# A two-helix minibinder for a bacterial flavodoxin-like protein

The surface we are looking at belongs to a bacterial flavodoxin-like domain-containing protein. Its centre is a helix with an exposed tryptophan, flanked by a pair of leucines on one side and a strand on the other, with arginines and lysines scattered around them. Our 65-residue minibinder covers it with two helices and a connecting loop.

The target sequence: MSNTLVVYYSLTGHTRQIAEAITAAHDADLEAIEDTFNRDTGLGRPRSAIEGLLGLRSSITPPKHDPSEYDLVVVGTPVWAARLSSPVRAYLSQQRASLERVAFFSTQGGIGGKWALQNMATVCGQWPIARMIISESQLNTPVAEEKVAQFVSEIGKG

The starting binder: QSLAAARELLRPSVARLKAEFPAEEEINKAWNAEGNDNDDESEEESEIVRQFLKSAIEIFESLLQ

Here is the predicted structure of the unmutated complex.
Amino acid sequence: MSNTLVVYYSLTGHTRQIAEAITAAHDADLEAIEDTFNRDTGLGRPRSAIEGLLGLRSSITPPKHDPSEYDLVVVGTPVWAARLSSPVRAYLSQQRASLERVAFFSTQGGIGGKWALQNMATVCGQWPIARMIISESQLNTPVAEEKVAQFVSEIGKG
Amino acid sequence: QSLAAARELLRPSVARLKAEFPAEEEINKAWNAEGNDNDDESEEESEIVRQFLKSAIEIFESLLQ
Repeated sequence: MSNTLVVYYSLTGHTRQIAEAITAAHDADLEAIEDTFNRDTGLGRPRSAIEGLLGLRSSITPPKHDPSEYDLVVVGTPVWAARLSSPVRAYLSQQRASLERVAFFSTQGGIGGKWALQNMATVCGQWPIARMIISESQLNTPVAEEKVAQFVSEIGKG
Repeated sequence: QSLAAARELLRPSVARLKAEFPAEEEINKAWNAEGNDNDDESEEESEIVRQFLKSAIEIFESLLQ
């Protein structure tokens, strides 16, 4: 039986929805990355895109789970300007030495998820055992359900 | 002048972007060569994004000169 941690950041709830679906279908602990900056006001959304593009790491609270205690860590991010989000970049940068096996997923309103996942692999220094991209238009449709089932099947093999 | 100070604050971030991008390009080549990519993003959309990122890095470098 694999010991799995699912870690994600979500600004608008879309990434959280997928992280929860993965956790419901796969035996895993779940952790939300907590960003200390409030992004819901004014220029928070444009700032998020700029932070993603420039490769900045936001301030996050210390993790509640130690990723080194898990056989697999699944990391989820919204796509910000074809990059991983700055809170997820902070997490991966801080925990890089503790991550041995990873799988990645992203949620996006447009395109760029493939490059965001490649960016995650580069930051993490690990090739993921599984990867999944969910477009926001696919949420709450059978397509997203099928992708999550496929992704869970892939991570269950390891 | 505050512009010069802003350039120095951003310089490490731009250096990191520039260092990361060649590795991302190699990963992209490897993923495309596998032919088992099941995501929704086509190779053409991926190329558009690659050009966007490359151009952004070049613009940032130019601003730091």

Every structure and every effect on binding here is predicted by computer, and none is measured. Each candidate is made from the best design so far and compared with it.

## The connecting loop and the polar contacts

We begin in the binder's loop with Asp39Val. The aspartate only grazes the target's Lys114 and Ile133. This swap is predicted to be strongly beneficial, and we carry it forward. Valine packs against the target's Lys114, Leu117, Arg131 and Ile133, while the binder's Asn38 forms a backbone-to-backbone hydrogen bond with Ile133. A compact nonpolar group probably suits this niche of aliphatic side chains and long basic stems, letting the loop settle against the strand.

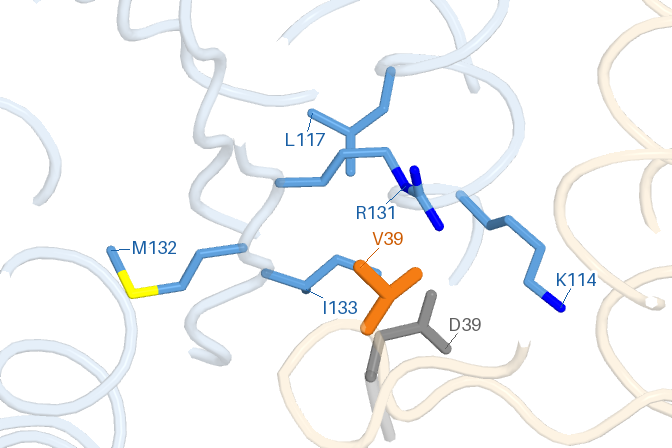
Asp39Val beside the target's Lys114, Leu117, Arg131, Met132 and Ile133, with the old side chain gray, the new one orange and target residues blue. Throughout, dashed lines are the polar contacts of just the one model drawn; only those that persist from model to model count as bonds in the text.

Now take Glu20Leu with Phe52Val. In the first helix, Glu20 forms a salt bridge with the target's Arg89, hydrogen-bonds to Asn119 and rests on Thr122. In the second, Phe52 lies against the target's Leu53. The pair is predicted to be strongly deleterious. Neither replacement keeps a steady contact, and the binder's Ser13 and Arg16 let go of the target. Either the lost charge or the lost aromatic bulk could be responsible.

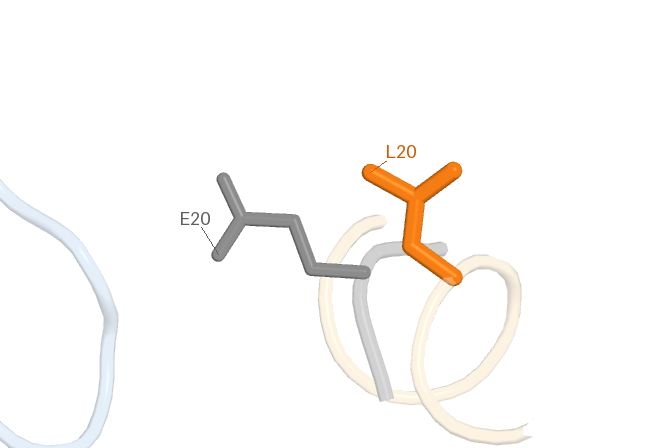
Glu20Leu, with the old binder laid onto the new pose and no target residue near enough to draw.

Another candidate combines Asn28Asp and Val39Ser. Asn28, in the first helix, packs on the target's Trp115 and Gln118 and hydrogen-bonds to the latter; Val39 fills its niche. The predicted effect is deleterious. Aspartate trades the hydrogen bond for a salt bridge with the target's Lys114, and serine hardly reaches the target. Emptying the niche is a plausible cost, although the swaps are not separated here.

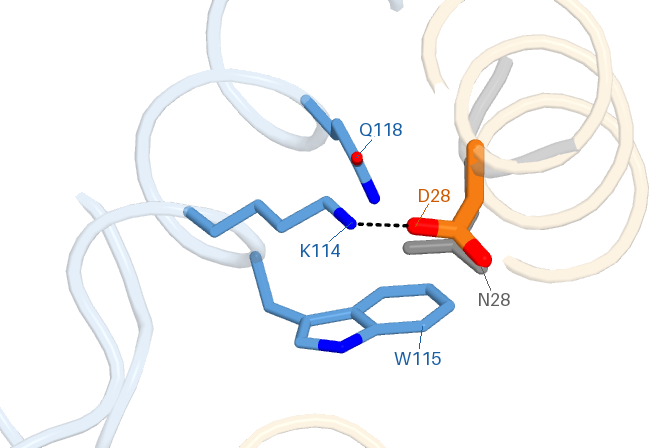
Asn28Asp with the target's Lys114, Trp115 and Gln118.

What about Glu34Gln? This glutamate, at the end of the first helix, makes a salt bridge with the target's Arg131. The swap is predicted to be deleterious. Glutamine still hydrogen-bonds to the arginine, though the binder's Asn28 loses its bond to the target's Gln118. Since the shape hardly changes, the missing charge is the likely reason.

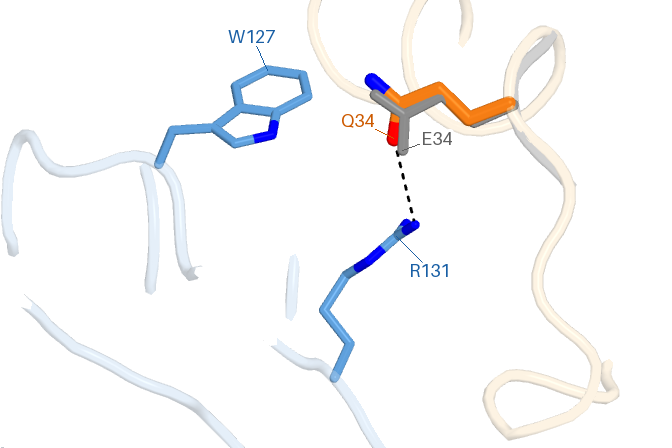
Glu34Gln with the target's Trp127 and Arg131.

We return to Asn28 and its contacts with the target's Trp115 and Gln118, pairing Asn28Trp with Asn36Gln, at a loop position that brushes the target's Arg131. Here the prediction is strongly deleterious. The new tryptophan packs on the target's Lys114 and Trp115 but abandons Gln118, and the binder's Glu20 loses its polar bonds. Gln36 remains marginal. The bulky ring may displace the helix, though we cannot assign it the blame alone.

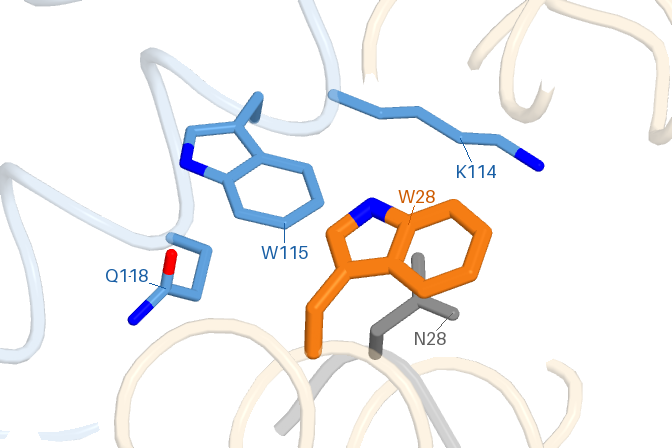
Asn28Trp with the target's Lys114, Trp115 and Gln118.

Arg16Lys changes a first-helix residue that hydrogen-bonds to the backbone of the target's Gly55, close to the like charges of Arg57 and Arg89. It is predicted to be deleterious. Lysine loses the hydrogen bond while staying near Arg57, and the binder's Glu20 loses its salt bridge. Arginine's reach and broad hydrogen-bonding head seem to matter more than positive charge itself.

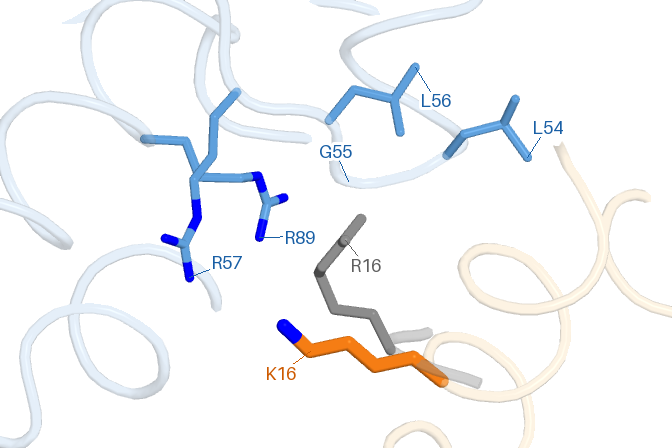
Arg16Lys with the target's Leu54, Gly55, Leu56, Arg57 and Arg89.

## Along the two helices

Consider Gly35Ser with Glu45Phe. Gly35, in the loop, skims the target's Arg131, and Glu45, in the second helix, leans on the target's Ile111. Together they are predicted to be strongly deleterious. The modelled placement of the binder is too uncertain for us to read new contacts. The loop may need glycine's flexibility, or the ring may fit poorly, but both ideas are guesses.

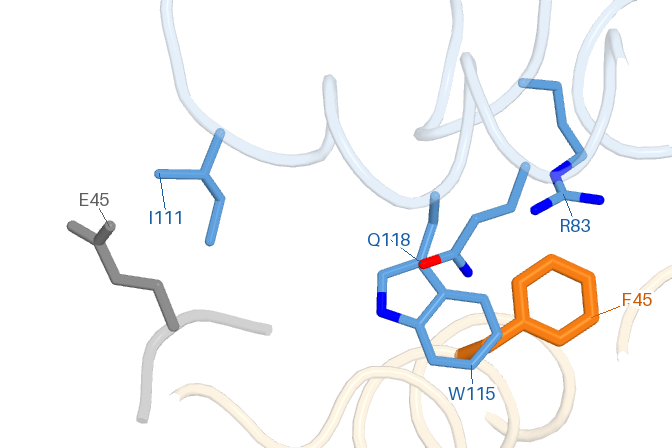
Glu45Phe, with the variant laid onto the earlier design's pose, and the target's Arg83, Ile111, Trp115 and Gln118.

Next come Glu20Thr and Trp31Tyr, both in the first helix. Glu20 pairs with the target's Arg89, while Trp31 spreads across the target's Leu117, Gln118, Ala121, Trp127, Pro128 and Arg131. This combination is predicted to be deleterious. Threonine has no lasting contact, and tyrosine retains only Trp127. The smaller ring probably cannot cover the same patch, but its cost is entangled with that of the lost salt bridge.

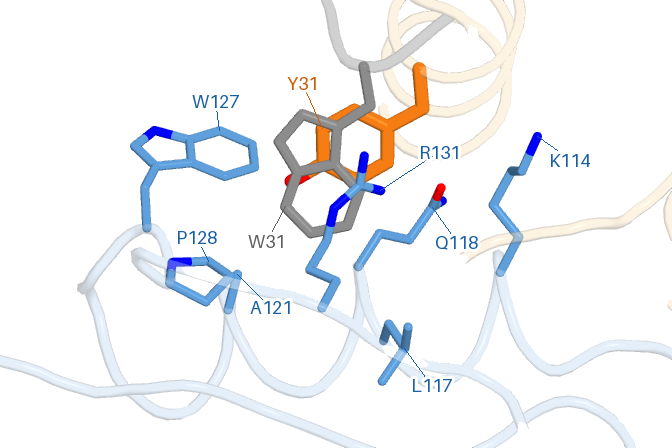
Trp31Tyr with the target's Lys114, Leu117, Gln118, Ala121, Trp127, Pro128 and Arg131.

Now Ala23Ile arrives with Ile59Phe. Ala23, in the first helix, just reaches the target's Thr122, and Ile59, in the second, has no steady target contact. The pair is predicted to be beneficial, and both swaps join Val39 in the best design so far. Isoleucine packs on Thr122, as the binder's Glu24 now does too, although its Glu20 gives up the bond to the target's Asn119. Phe59 stays off the target. Filling the gap beside Thr122 is the visible explanation, but phenylalanine could contribute through the binder's own fold.

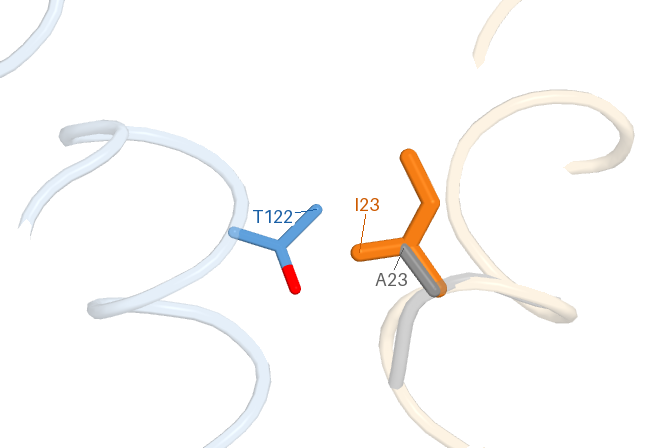
Ala23Ile with the target's Thr122.

Staying in the first helix, we try Glu24Tyr with Asn32Met. Glu24 forms a salt bridge with the target's Arg83, hydrogen-bonds to Asn119 and packs on Trp115, Gln118 and Thr122. Asn32 hydrogen-bonds to the target's Lys114. A strongly deleterious effect is predicted. Tyrosine keeps only Trp115, methionine scarcely touches Lys114, and the binder's Glu20 shifts from the target's Arg89 to Arg83. Together, the larger uncharged side chains appear to unravel a polar network.

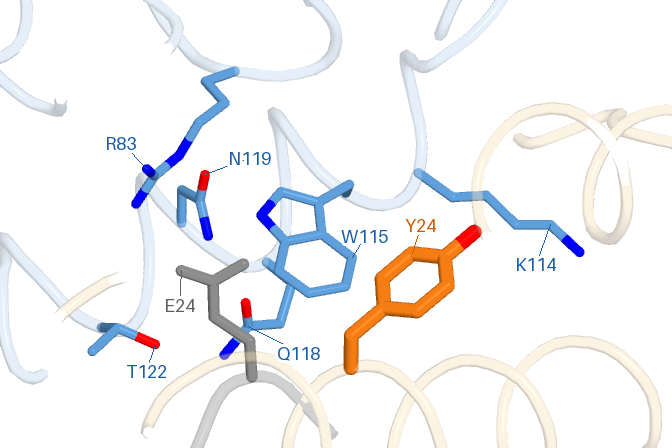
Glu24Tyr with the target's Arg83, Lys114, Trp115, Gln118, Asn119 and Thr122.

Leu9Phe sits early in the first helix, where leucine has no regular contact with the target. The swap is predicted to be neutral, so we keep leucine. Phenylalanine makes no steady contact either, which probably explains the tolerance.

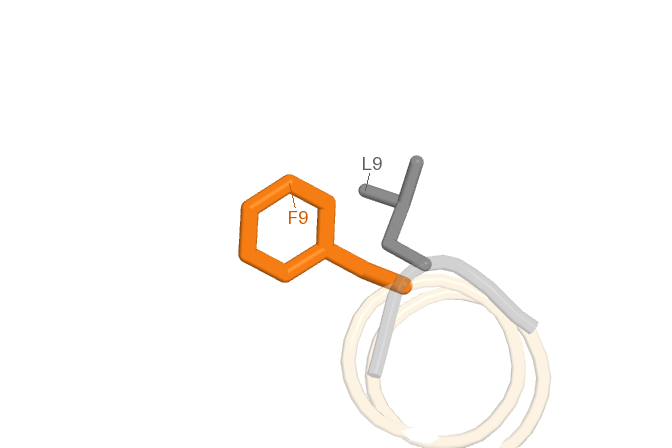
Leu9Phe, with no target residue near enough to draw.

## The loop and the edges of the interface

Back in the loop, Val39Tyr replaces the valine nestled among the target's Lys114, Leu117, Arg131 and Ile133. The prediction for this candidate is deleterious. Tyrosine keeps Lys114 and Ile133 but misses Leu117 and Arg131, and the binder's neighbouring Asn38 and Glu41 each lose some packing. The niche seems too small for an aromatic ring.

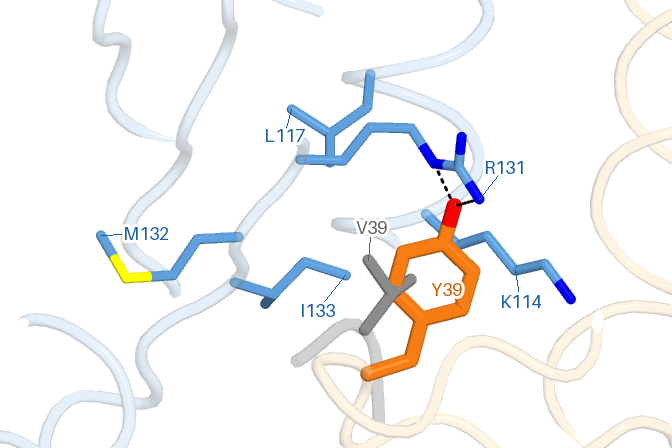
Val39Tyr with the target's Lys114, Leu117, Arg131, Met132 and Ile133.

Arg16Asp reverses the charge on the residue bonded to the target's Gly55 backbone, and its companion, Ile23Val, trims the side chain resting on the target's Thr122. These swaps are jointly predicted to be deleterious. Aspartate gains a salt bridge with the target's Arg57 but loses the backbone bond, and valine still packs on Thr122. The new ion pair apparently cannot repay the lost bond, the reduced bulk, or both.

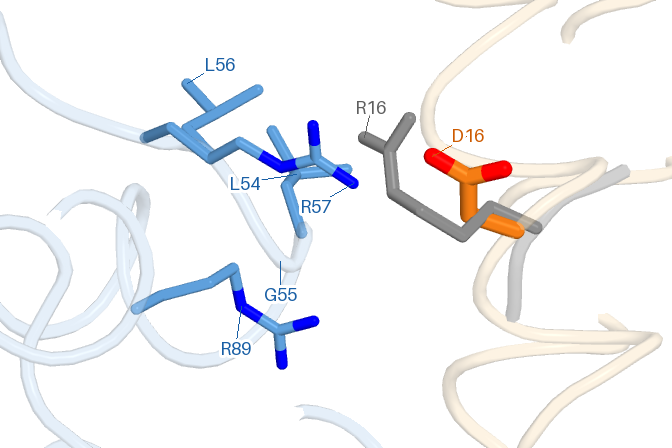
Arg16Asp with the target's Leu54, Gly55, Leu56, Arg57 and Arg89.

In the second helix, Ser55Ala changes a residue with no persistent target contact. Its predicted effect is neutral, and serine stays. Alanine also remains clear of the target, and its liking for helices brings no evident gain.

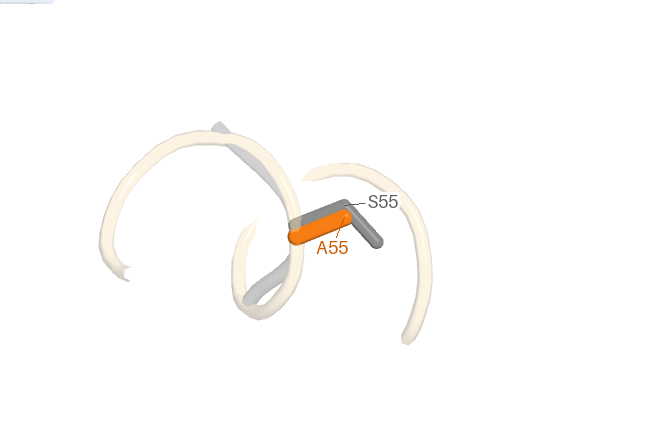
Ser55Ala, with no target residue near enough to draw.

## Around the target's central helix

Here we have Asn28Lys with Phe52Trp. Asn28 touches the target's Trp115 and hydrogen-bonds to Gln118, while Phe52 covers the target's Leu53. The candidate is predicted to be deleterious. Lysine keeps the packing without the hydrogen bond, and tryptophan extends onto the target's Ala81. Every replacement of Asn28 loses that bond, which suggests it matters, but each comes with a second swap.

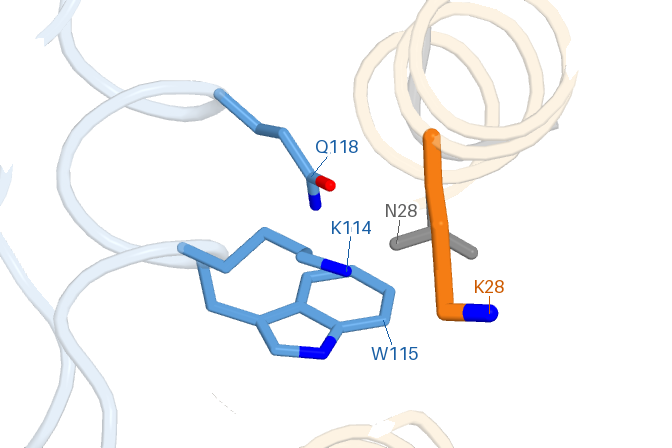
Asn28Lys with the target's Lys114, Trp115 and Gln118.

Glu24Asp shortens the acid that pairs with the target's Arg83 and bonds to Asn119. This is predicted to be neutral, so glutamate remains. Aspartate loses the salt bridge but hydrogen-bonds to the target's Asn119 and Thr122, while the binder's Glu20 picks up Arg83. The neighbouring acids seem able to redistribute their work.

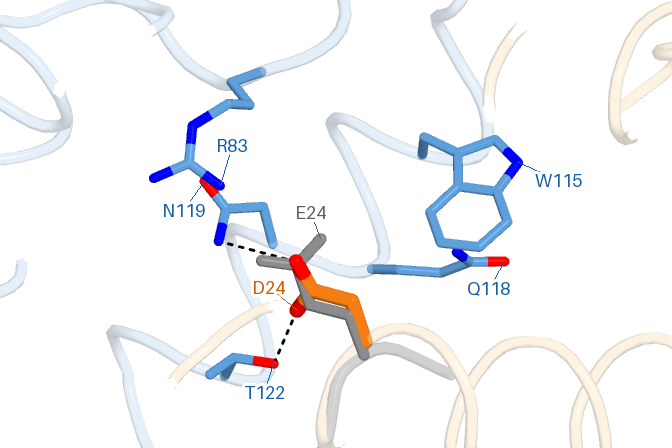
Glu24Asp with the target's Arg83, Trp115, Gln118, Asn119 and Thr122.

Glu24Gln takes the same glutamate, with the same partners, and removes its charge while keeping its length. The result is predicted to be deleterious. Glutamine still packs on the target's helix and hydrogen-bonds to the Trp115 backbone, but the salt bridge to Arg83 goes unreplaced. Set beside aspartate and tyrosine, this suggests that negative charge matters more here than exact length.

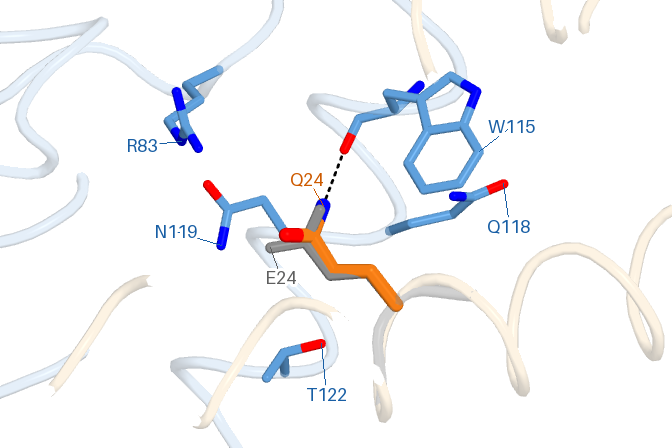
Glu24Gln with the target's Arg83, Trp115, Gln118, Asn119 and Thr122.

## Opposite ends of the interface

Arg16Ser changes the residue holding the target's Gly55 backbone, and Val39Arg changes the one in the niche beside the target's Leu117 and Ile133. Their combined effect is predicted to be strongly deleterious. Neither newcomer holds a steady contact, and the binder's Asn38 loses its backbone pairing with Ile133. Serine is probably too short, and arginine may be repelled by the target's Lys114 and Arg131; we cannot divide the cost between them.

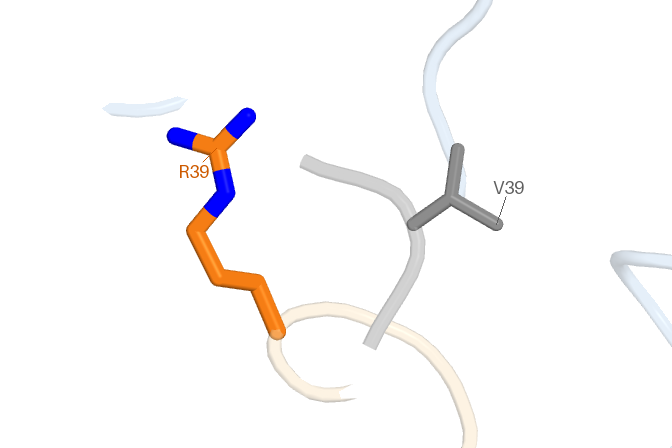
Val39Arg, with the old binder laid onto the new pose and no target residue near enough to draw.

## What this surface asks of a binder

The best design overall carries Asp39Val, Ala23Ile and Ile59Phe. It is predicted to be a large improvement on the start, with a confidently modelled interface.

Its sequence: QSLAAARELLRPSVARLKAEFPIEEEINKAWNAEGNDNVDESEEESEIVRQFLKSAIEFFESLLQ

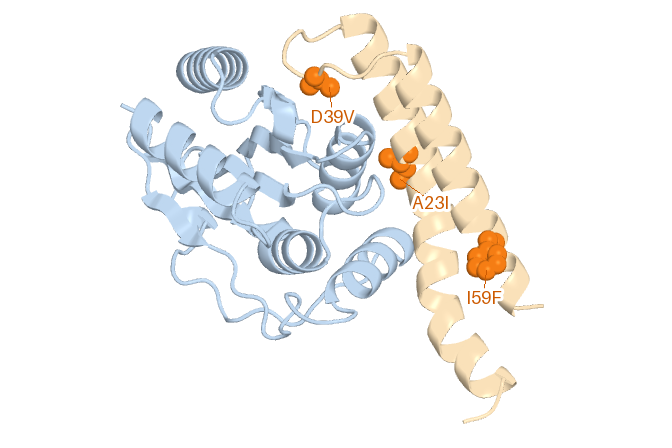
The whole final complex, with the target pale blue, the binder pale orange and the side chains that differ from the start as orange spheres.

The predictions favor a compact nonpolar side chain at binder position 39, seating the loop against the target's strand. They favor an acid at 24 near the target's Arg83, glutamate at 34 facing Arg131, and arginine at 16 reaching the Gly55 backbone. Single swaps support each of these preferences.

With less certainty, because the swaps come in pairs, they favor the binder's Glu20 opposite the target's Arg89, Ile23 on Thr122, Asn28 bonded to Gln118, Asn32 bonded to Lys114, Trp31 across the patch around Trp127, and Phe52 on Leu53. The binder's Phe21, Val49 and Leu53 surround the target's Trp115 in the model, but are never varied.

The predictions argue against neutralizing the interface acids, putting polar or bulky residues at binder position 39, and enlarging side chains at the expense of hydrogen bonds. A new salt bridge does not guarantee a predicted gain, and the swaps at binder positions 9 and 55, away from the target, make little difference.